The binder covers a mostly helical face of the EthD domain-containing protein from Bacillales. One helical stretch near the start of the chain offers greasy side chains and a lysine, a second near the end mixes small residues with acidic ones, and a proline-containing loop borders them. The binder is an antibody Fv, a heavy-chain and a light-chain variable domain. Every structure and every binding outcome here is computed, and no laboratory measurement backs any of them.

Residues are numbered sequentially along each chain as shown.

Target sequence: MAKLIVIYEKPKDVEGFEKHYFGIHMPLARKFPKLTGASALRVVSAQNTDREPYLVVEAEFGSADDLRAALASAEGQAVTEDVANLIPFLHRPPVILIAE

Starting design: VH: EVQLQESGPSLVKPSQTLSLTCSVTGDSIEYGLWSWIRKFPGNKLEYMGYIFYNDLRPYHPSLKSRISITRDTSKNQYYLQLNSVTTEDTATYYCARGNMDYWGQGTSVTVSS VL: DIVLTQSPATLSVTPGDSVSLSCRASQSIDFLLHWYQQKSHESPRLLIKYASILASGIPSRFSGSGSGTDFTLSINSVETEDFGMYFCQQFYNSGKTFGGGTKLEIK

In the starting design, heavy-chain Tyr50 hydrogen-bonds to target Glu81 and light-chain Lys96 forms a salt bridge with the same residue. Light-chain Asp30 pairs with target Lys31. Each variant below is compared with the incumbent, the best design so far.

The first variant carries heavy-chain L56N in CDR-H2 and N99S in CDR-H3. Leu56 has no steady contact with the target, and Asn99 only grazes target Asn85 and Pro88. The pair is predicted to impair binding, so the incumbent stays. The model finds no trustworthy placement for the variant, so its contacts cannot be read. Both changes shorten a side chain, but nothing here separates their effects.

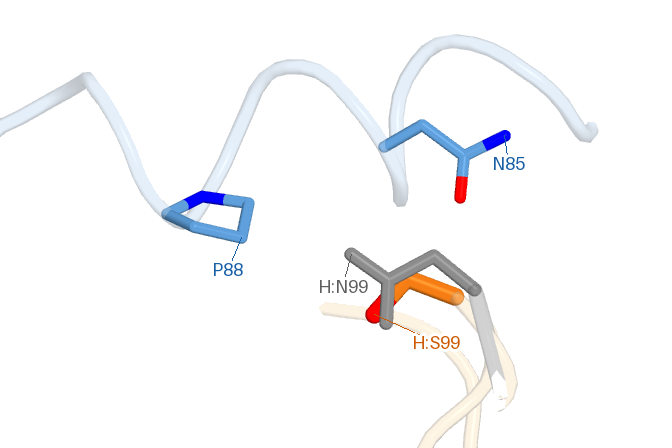
Close-up of heavy-chain N99S, with the old side chain in gray, the new one in orange and target Asn85 and Pro88 in blue. Throughout, dashed lines are the polar contacts of just the one model drawn; the text counts only contacts that most of the models share.

The next variant combines heavy-chain F52L and N99S with light-chain I29V and F31T. Heavy-chain Phe52 packs against target Thr80 and Glu81, and light-chain Phe31 against Ile24, Pro27 and Leu28; light-chain Ile29 touches nothing steadily. The set is predicted to be harmless, leaving binding about level, and the incumbent is kept. Leu52 just reaches Thr80, Ser99 grazes Asn85, and Thr31 loses its packing. Light-chain Tyr50 gains a hydrogen bond to target Asp82, which may offset some of that loss.

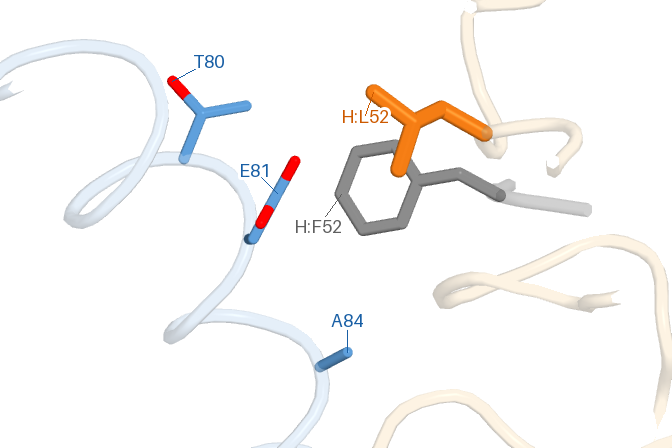
Close-up of heavy-chain F52L beside target Thr80, Glu81 and Ala84.

Another variant has heavy-chain L33R, F52S and N99I plus light-chain K96R. In the incumbent, Leu33 and Phe52 both pack on target Glu81, Lys96 forms a salt bridge with it, and Asn99 brushes Asn85 and Pro88. Predicted binding is much weaker, and the variant is dropped. Its pose is too uncertain to show new contacts. A likely contributor is F52S, which swaps a large aromatic ring for a small polar group, though the other three mutations could matter as much.

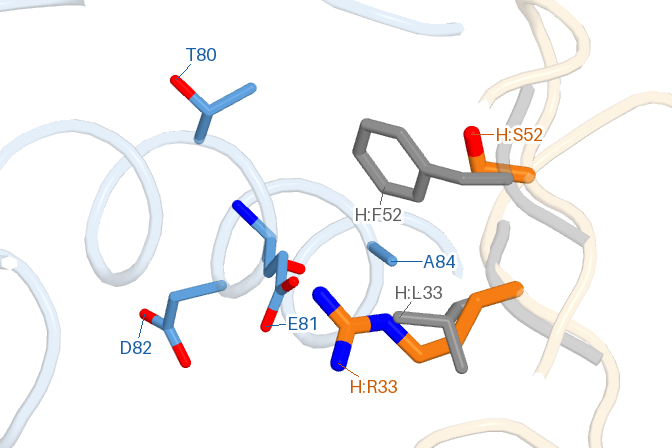
Heavy-chain L33R and F52S, laid onto the earlier design's pose, near target Thr80, Glu81, Asp82 and Ala84.

Heavy-chain N99S returns in a variant with heavy-chain I29V in CDR-H1, a position without steady target contact. Predicted binding is essentially unchanged, so the incumbent remains. Ser99 still grazes Asn85 but no longer reaches Pro88, while light-chain Tyr50 again gains a hydrogen bond to Asp82. Asn and Ser are both small and polar, which probably explains the tolerance. It also makes L56N the likelier culprit in the first variant, although that is not proven.

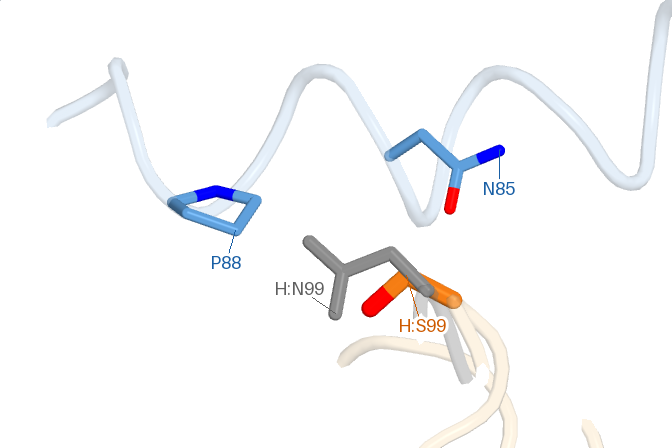
Close-up of heavy-chain N99S with target Asn85 and Pro88.

Four mutations come together next: heavy-chain Y53F and L56R, and light-chain F31L and F91K. Heavy-chain Tyr53 packs on target Pro93 and light-chain Phe31 on Ile24, Pro27 and Leu28, whereas heavy-chain Leu56 and light-chain Phe91 make no steady contact. The set is predicted to be harmful, and it is not carried forward. No reliable interface emerges from the model. Phe and Leu are both greasy, so the contacts do not explain the result.

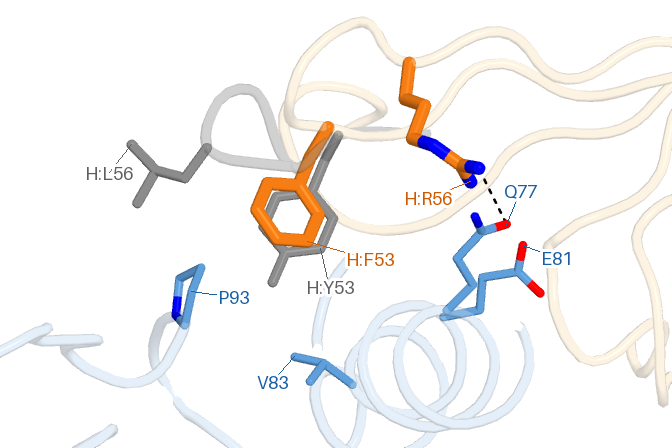
Close-up of heavy-chain Y53F and L56R around target Gln77, Glu81, Val83 and Pro93.

A further variant pairs heavy-chain F52N and Y53W with light-chain D30E and F31S. The old residues all work at the interface: Phe52 packs on Thr80 and Glu81, Tyr53 on Pro93, and light-chain Phe31 on Ile24, Pro27 and Leu28, while light-chain Asp30 holds Lys31 through a salt bridge. Predicted binding is weaker, and the incumbent stands. The new contacts are unresolved. Asn52 is polar where Phe52 offered a greasy ring, a plausible part of the cost, but no mutation is tested alone.

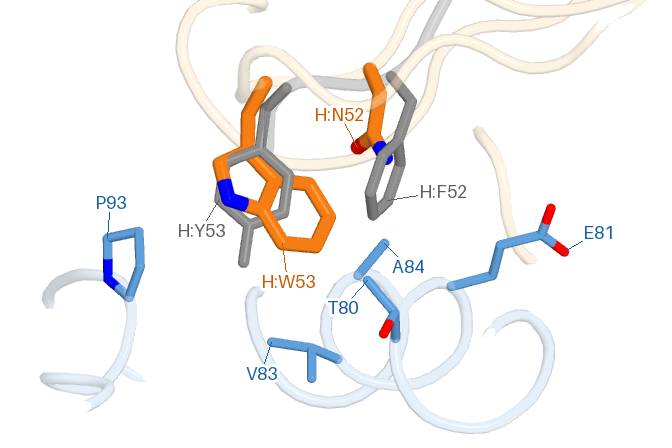
Heavy-chain Y53W and F52N, laid onto the earlier design's pose, near target Thr80, Glu81, Val83, Ala84 and Pro93.

Two CDR-H2 mutations, heavy-chain Y53M and P58Q, make up the following variant. Tyr53 packs on target Pro93; Pro58 has no steady contact. Together they are predicted to improve binding, and this variant becomes the new incumbent. Met53 keeps the packing on Pro93, and Gln58 now brushes target Gln77. Heavy-chain Leu33 and Phe52 both gain packing on Ala84, though Phe52 gives up Glu81, and light-chain Tyr50 adds a hydrogen bond to Asp82. Met probably succeeds here because it stays greasy, but the gain belongs to the pair.

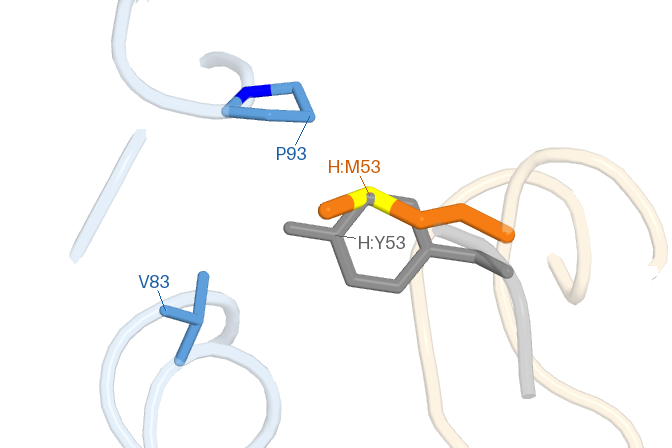
Close-up of heavy-chain Y53M with target Val83 and Pro93.

On that background, one variant changes CDR-H3 through heavy-chain R97T and N99E, and CDR-L1 through light-chain D30G and L32S. Arg97 touches target Pro88 lightly, as Asn99 does Asn85. Light-chain Asp30 forms its salt bridge with Lys31, and Leu32 packs on Leu28. The combination is predicted to impair binding severely and is discarded. No dependable pose shows what replaces these contacts. Replacing greasy Leu32 with small, polar Ser may contribute, but the blame cannot be divided.

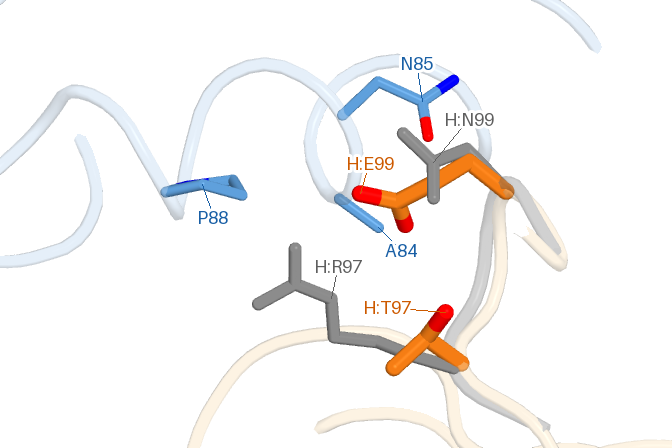
Heavy-chain N99E and R97T, laid onto the earlier design's pose, near target Ala84, Asn85 and Pro88.

Heavy-chain F52N is tried again, now with heavy-chain Q58L and D101E and light-chain D30S. Phe52 packs on target Thr80 and Ala84, Gln58 lightly touches Gln77, Asp101 makes no steady contact, and light-chain Asp30 is paired with Lys31. Predicted binding falls sharply, so the incumbent is retained. The new interface cannot be read with confidence. As before, a polar Asn in place of the Phe52 ring is a reasonable suspect, not an isolated cause.

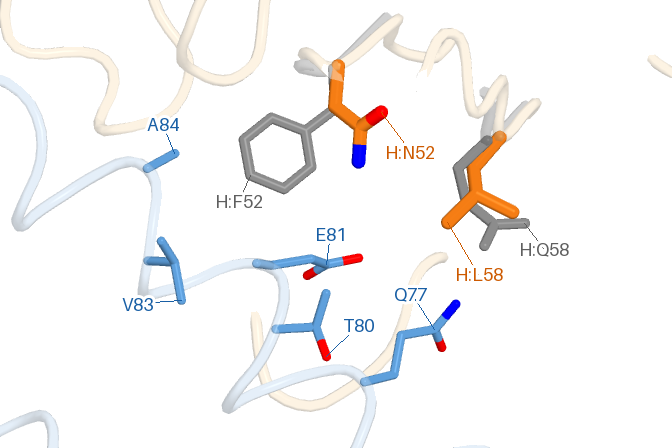
Heavy-chain F52N and Q58L, laid onto the earlier design's pose, near target Gln77, Thr80, Glu81, Val83 and Ala84.

The next variant joins heavy-chain L33F and Y50R to light-chain F31T and I53L. Leu33 packs on target Glu81 and Ala84, and Tyr50 both packs on Glu81 and hydrogen-bonds to it. Light-chain Phe31 lies on Leu28 and Ile53 on Ile24. The set is predicted to be strongly harmful and goes no further. The modelled placement is not trustworthy, and the old contacts give no clear reason: Arg50 carries a charge opposite to that of Glu81, yet it does not rescue the design.

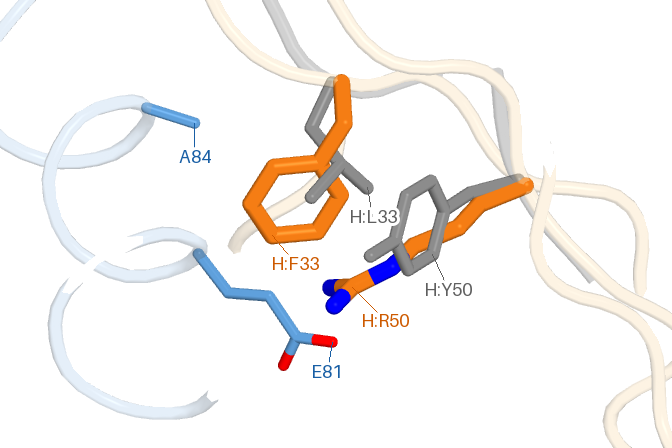
Heavy-chain L33F and Y50R, laid onto the earlier design's pose, near target Glu81 and Ala84.

Two aromatic swaps follow, heavy-chain Y50W and light-chain Y92F. Tyr50 packs on and hydrogen-bonds to target Glu81, while light-chain Tyr92 makes only a glancing contact with Glu75. With both in place, predicted binding is far weaker, and the incumbent holds. What the new side chains touch remains unclear. Trp is larger than Tyr and lacks its hydroxyl, so it may fit poorly beside Glu81, but Y92F shares the uncertainty.

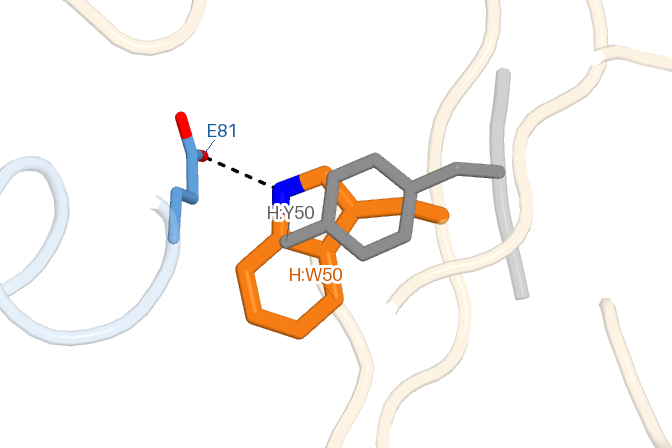
Close-up of heavy-chain Y50W with target Glu81.

Another variant has heavy-chain L33K with light-chain D30V, F31I and K96R. Leu33 packs on target Glu81 and Ala84, light-chain Phe31 packs on Leu28, and the light chain's Asp30 and Lys96 form salt bridges with Lys31 and Glu81 respectively. The four are predicted to impair binding by a wide margin, and none is kept. No settled contacts can be described. K96R preserves the positive charge, so charge alone does not explain the loss, and the responsible mutation stays unknown.

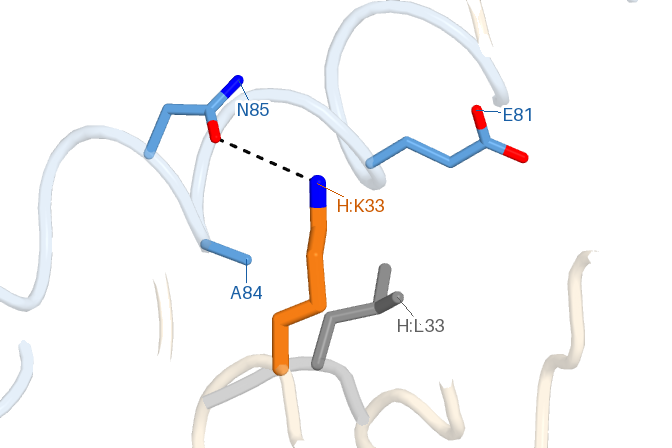
Close-up of heavy-chain L33K with target Glu81, Ala84 and Asn85.

The light chain alone changes in the following variant: D30S, A55E, F91K and N93D. Asp30 forms the salt bridge with target Lys31; the other three residues have no steady contact. The set is predicted to be helpful and becomes the incumbent. Ser30 merely grazes Lys31, and the other new residues still touch nothing steadily. Elsewhere, heavy-chain Asn99 now packs on Asn85 and light-chain Tyr92 on Ala74. The contacts do not show which mutation helps, but the Asp30 salt bridge appears dispensable in this context.

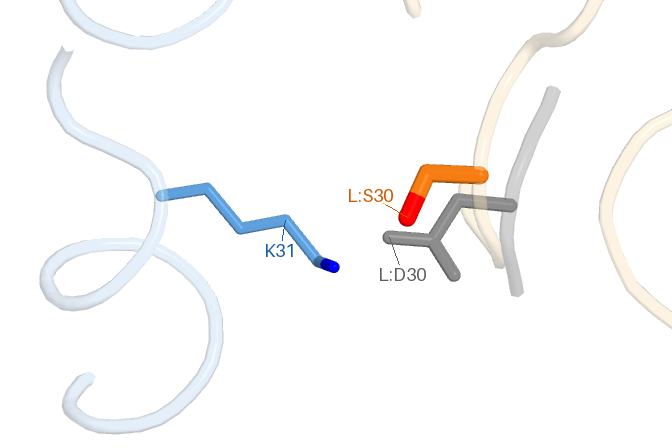
Close-up of light-chain D30S with target Lys31.

Attention returns to CDR-H2 with heavy-chain M53W and L56N. Met53 packs on target Pro93, and Leu56 lightly touches Thr80. Predicted binding is weaker, so the incumbent is unchanged. Trp53 moves its packing to Val83, Ala84 and Ile87, Asn56 loses touch with the target, and Phe52 gives up Ala84. The bulk of Trp may displace its neighbor, though L56N could be equally responsible.

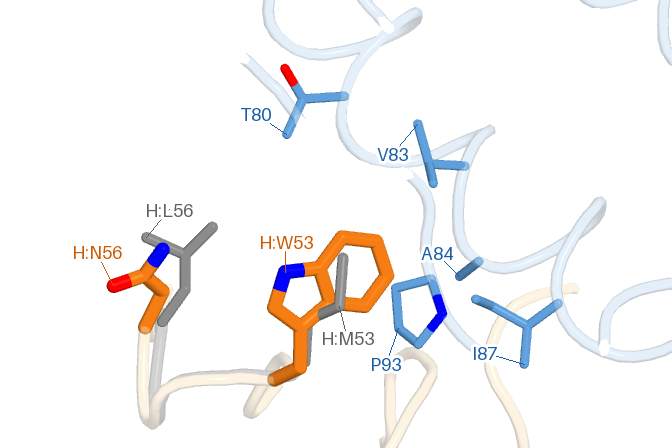
Close-up of heavy-chain M53W and L56N with target Thr80, Val83, Ala84, Ile87 and Pro93.

Heavy-chain D55G and G98N then combine with light-chain F31T and I53V. Asp55 has no steady contact, and Gly98 barely meets target Asn85. Light-chain Phe31 packs on Pro27, Leu28 and Lys31, and Ile53 on Ile24. Predicted binding is stronger, and the variant replaces the incumbent. The Asn98 side chain hydrogen-bonds to the backbone of Ala84 and packs there. Val53 keeps Ile24, while Thr31 only skims Lys31. Met53 adds Val83 and Ile87; Phe52 regains Glu81 but loses Ala84, as does Leu33. Asn98 brings a polar side chain that Gly lacks, a likely but unisolated source of benefit.

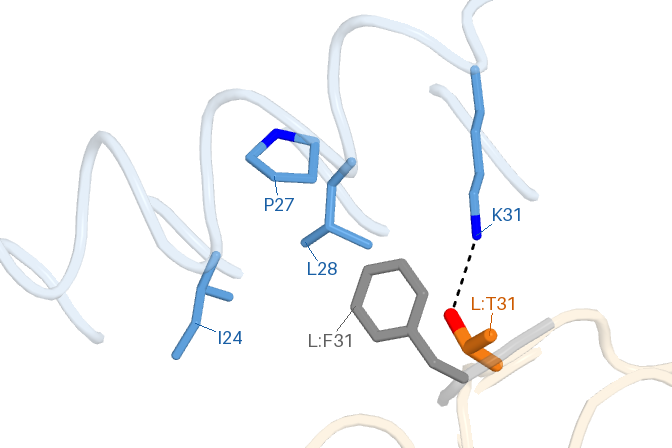
Close-up of light-chain F31T with target Ile24, Pro27, Leu28 and Lys31.

A variant with heavy-chain Y31N, F52V and N99L plus light-chain Y50W touches four contact positions. Heavy-chain Tyr31 packs on target Ile87, Arg92 and Pro93, and Phe52 on Thr80 and Glu81. Asn99 packs on Asn85 and hydrogen-bonds to it through its own backbone. Light-chain Tyr50 packs on Ile24 and Leu28 and hydrogen-bonds to Asp82 and Asn85. The set is predicted to be severely harmful, so the incumbent survives. Its new contacts are not resolved. Loss of the large Tyr31 ring may contribute, but the four effects cannot be separated.

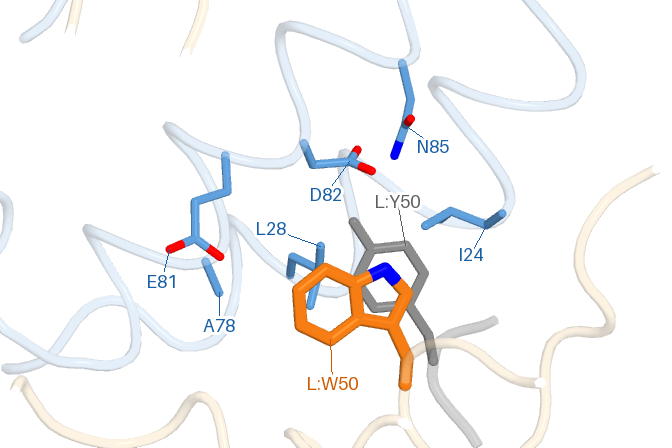
Close-up of light-chain Y50W with target Ile24, Leu28, Ala78, Glu81, Asp82 and Asn85.

The overall best is therefore the design carrying heavy-chain Y53M, D55G, P58Q and G98N with light-chain D30S, F31T, I53V, A55E, F91K and N93D. It is predicted to bind far better than the starting design.

Final design: VH: EVQLQESGPSLVKPSQTLSLTCSVTGDSIEYGLWSWIRKFPGNKLEYMGYIFMNGLRQYHPSLKSRISITRDTSKNQYYLQLNSVTTEDTATYYCARNNMDYWGQGTSVTVSS VL: DIVLTQSPATLSVTPGDSVSLSCRASQSISTLLHWYQQKSHESPRLLIKYASVLESGIPSRFSGSGSGTDFTLSINSVETEDFGMYFCQQKYDSGKTFGGGTKLEIK

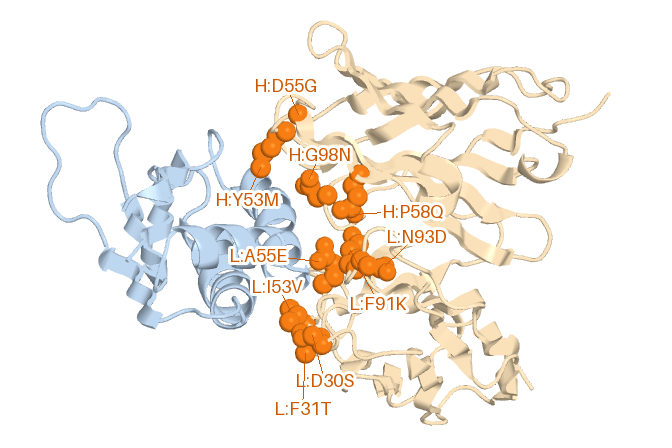
The whole final complex, with the target in pale blue, the binder in pale orange and the side chains that differ from the start as orange spheres.

For this target, the predictions favor a binder that surrounds Glu81 with matched chemistry: heavy-chain Tyr50 for a hydrogen bond, light-chain Lys96 for a salt bridge, and greasy Leu33 and Phe52 from the heavy chain. Every variant altering Tyr50, Leu33 or Lys96 is predicted to do much worse, though always alongside other mutations. At position 52, Leu appears tolerable in one combination, while sets with Ser, Asn or Val all fare worse.

Heavy-chain position 53 favors a greasy, flexible Met against Val83, Ile87 and Pro93; sets placing Trp or Phe there lose ground. Nearby, a large aromatic at heavy-chain position 31 suits Ile87 and Pro93, and Gln58 can hydrogen-bond to Gln77. In CDR-H3, Asn98 reaches the backbone of Ala84. Position 99 accepts small, polar Asn or Ser, whereas Ile, Leu and Glu appear only in much weaker sets.

On the light chain, Tyr50 is worth keeping for its packing on Ile24 and Leu28 and its hydrogen bonds to Asp82 and Asn85, and a modest greasy residue at position 53 suits Ile24. Positions 30 and 31 depend more on context: Ser30 and Thr31 each occur in both improved and much weaker sets. The predictions advise against polar replacements at greasy contacts, extra bulk beside Glu81, and changing several contact residues at once. They also give reason for caution at heavy-chain Leu56, since every set that changes it is predicted to be worse, even though its own contact is slight.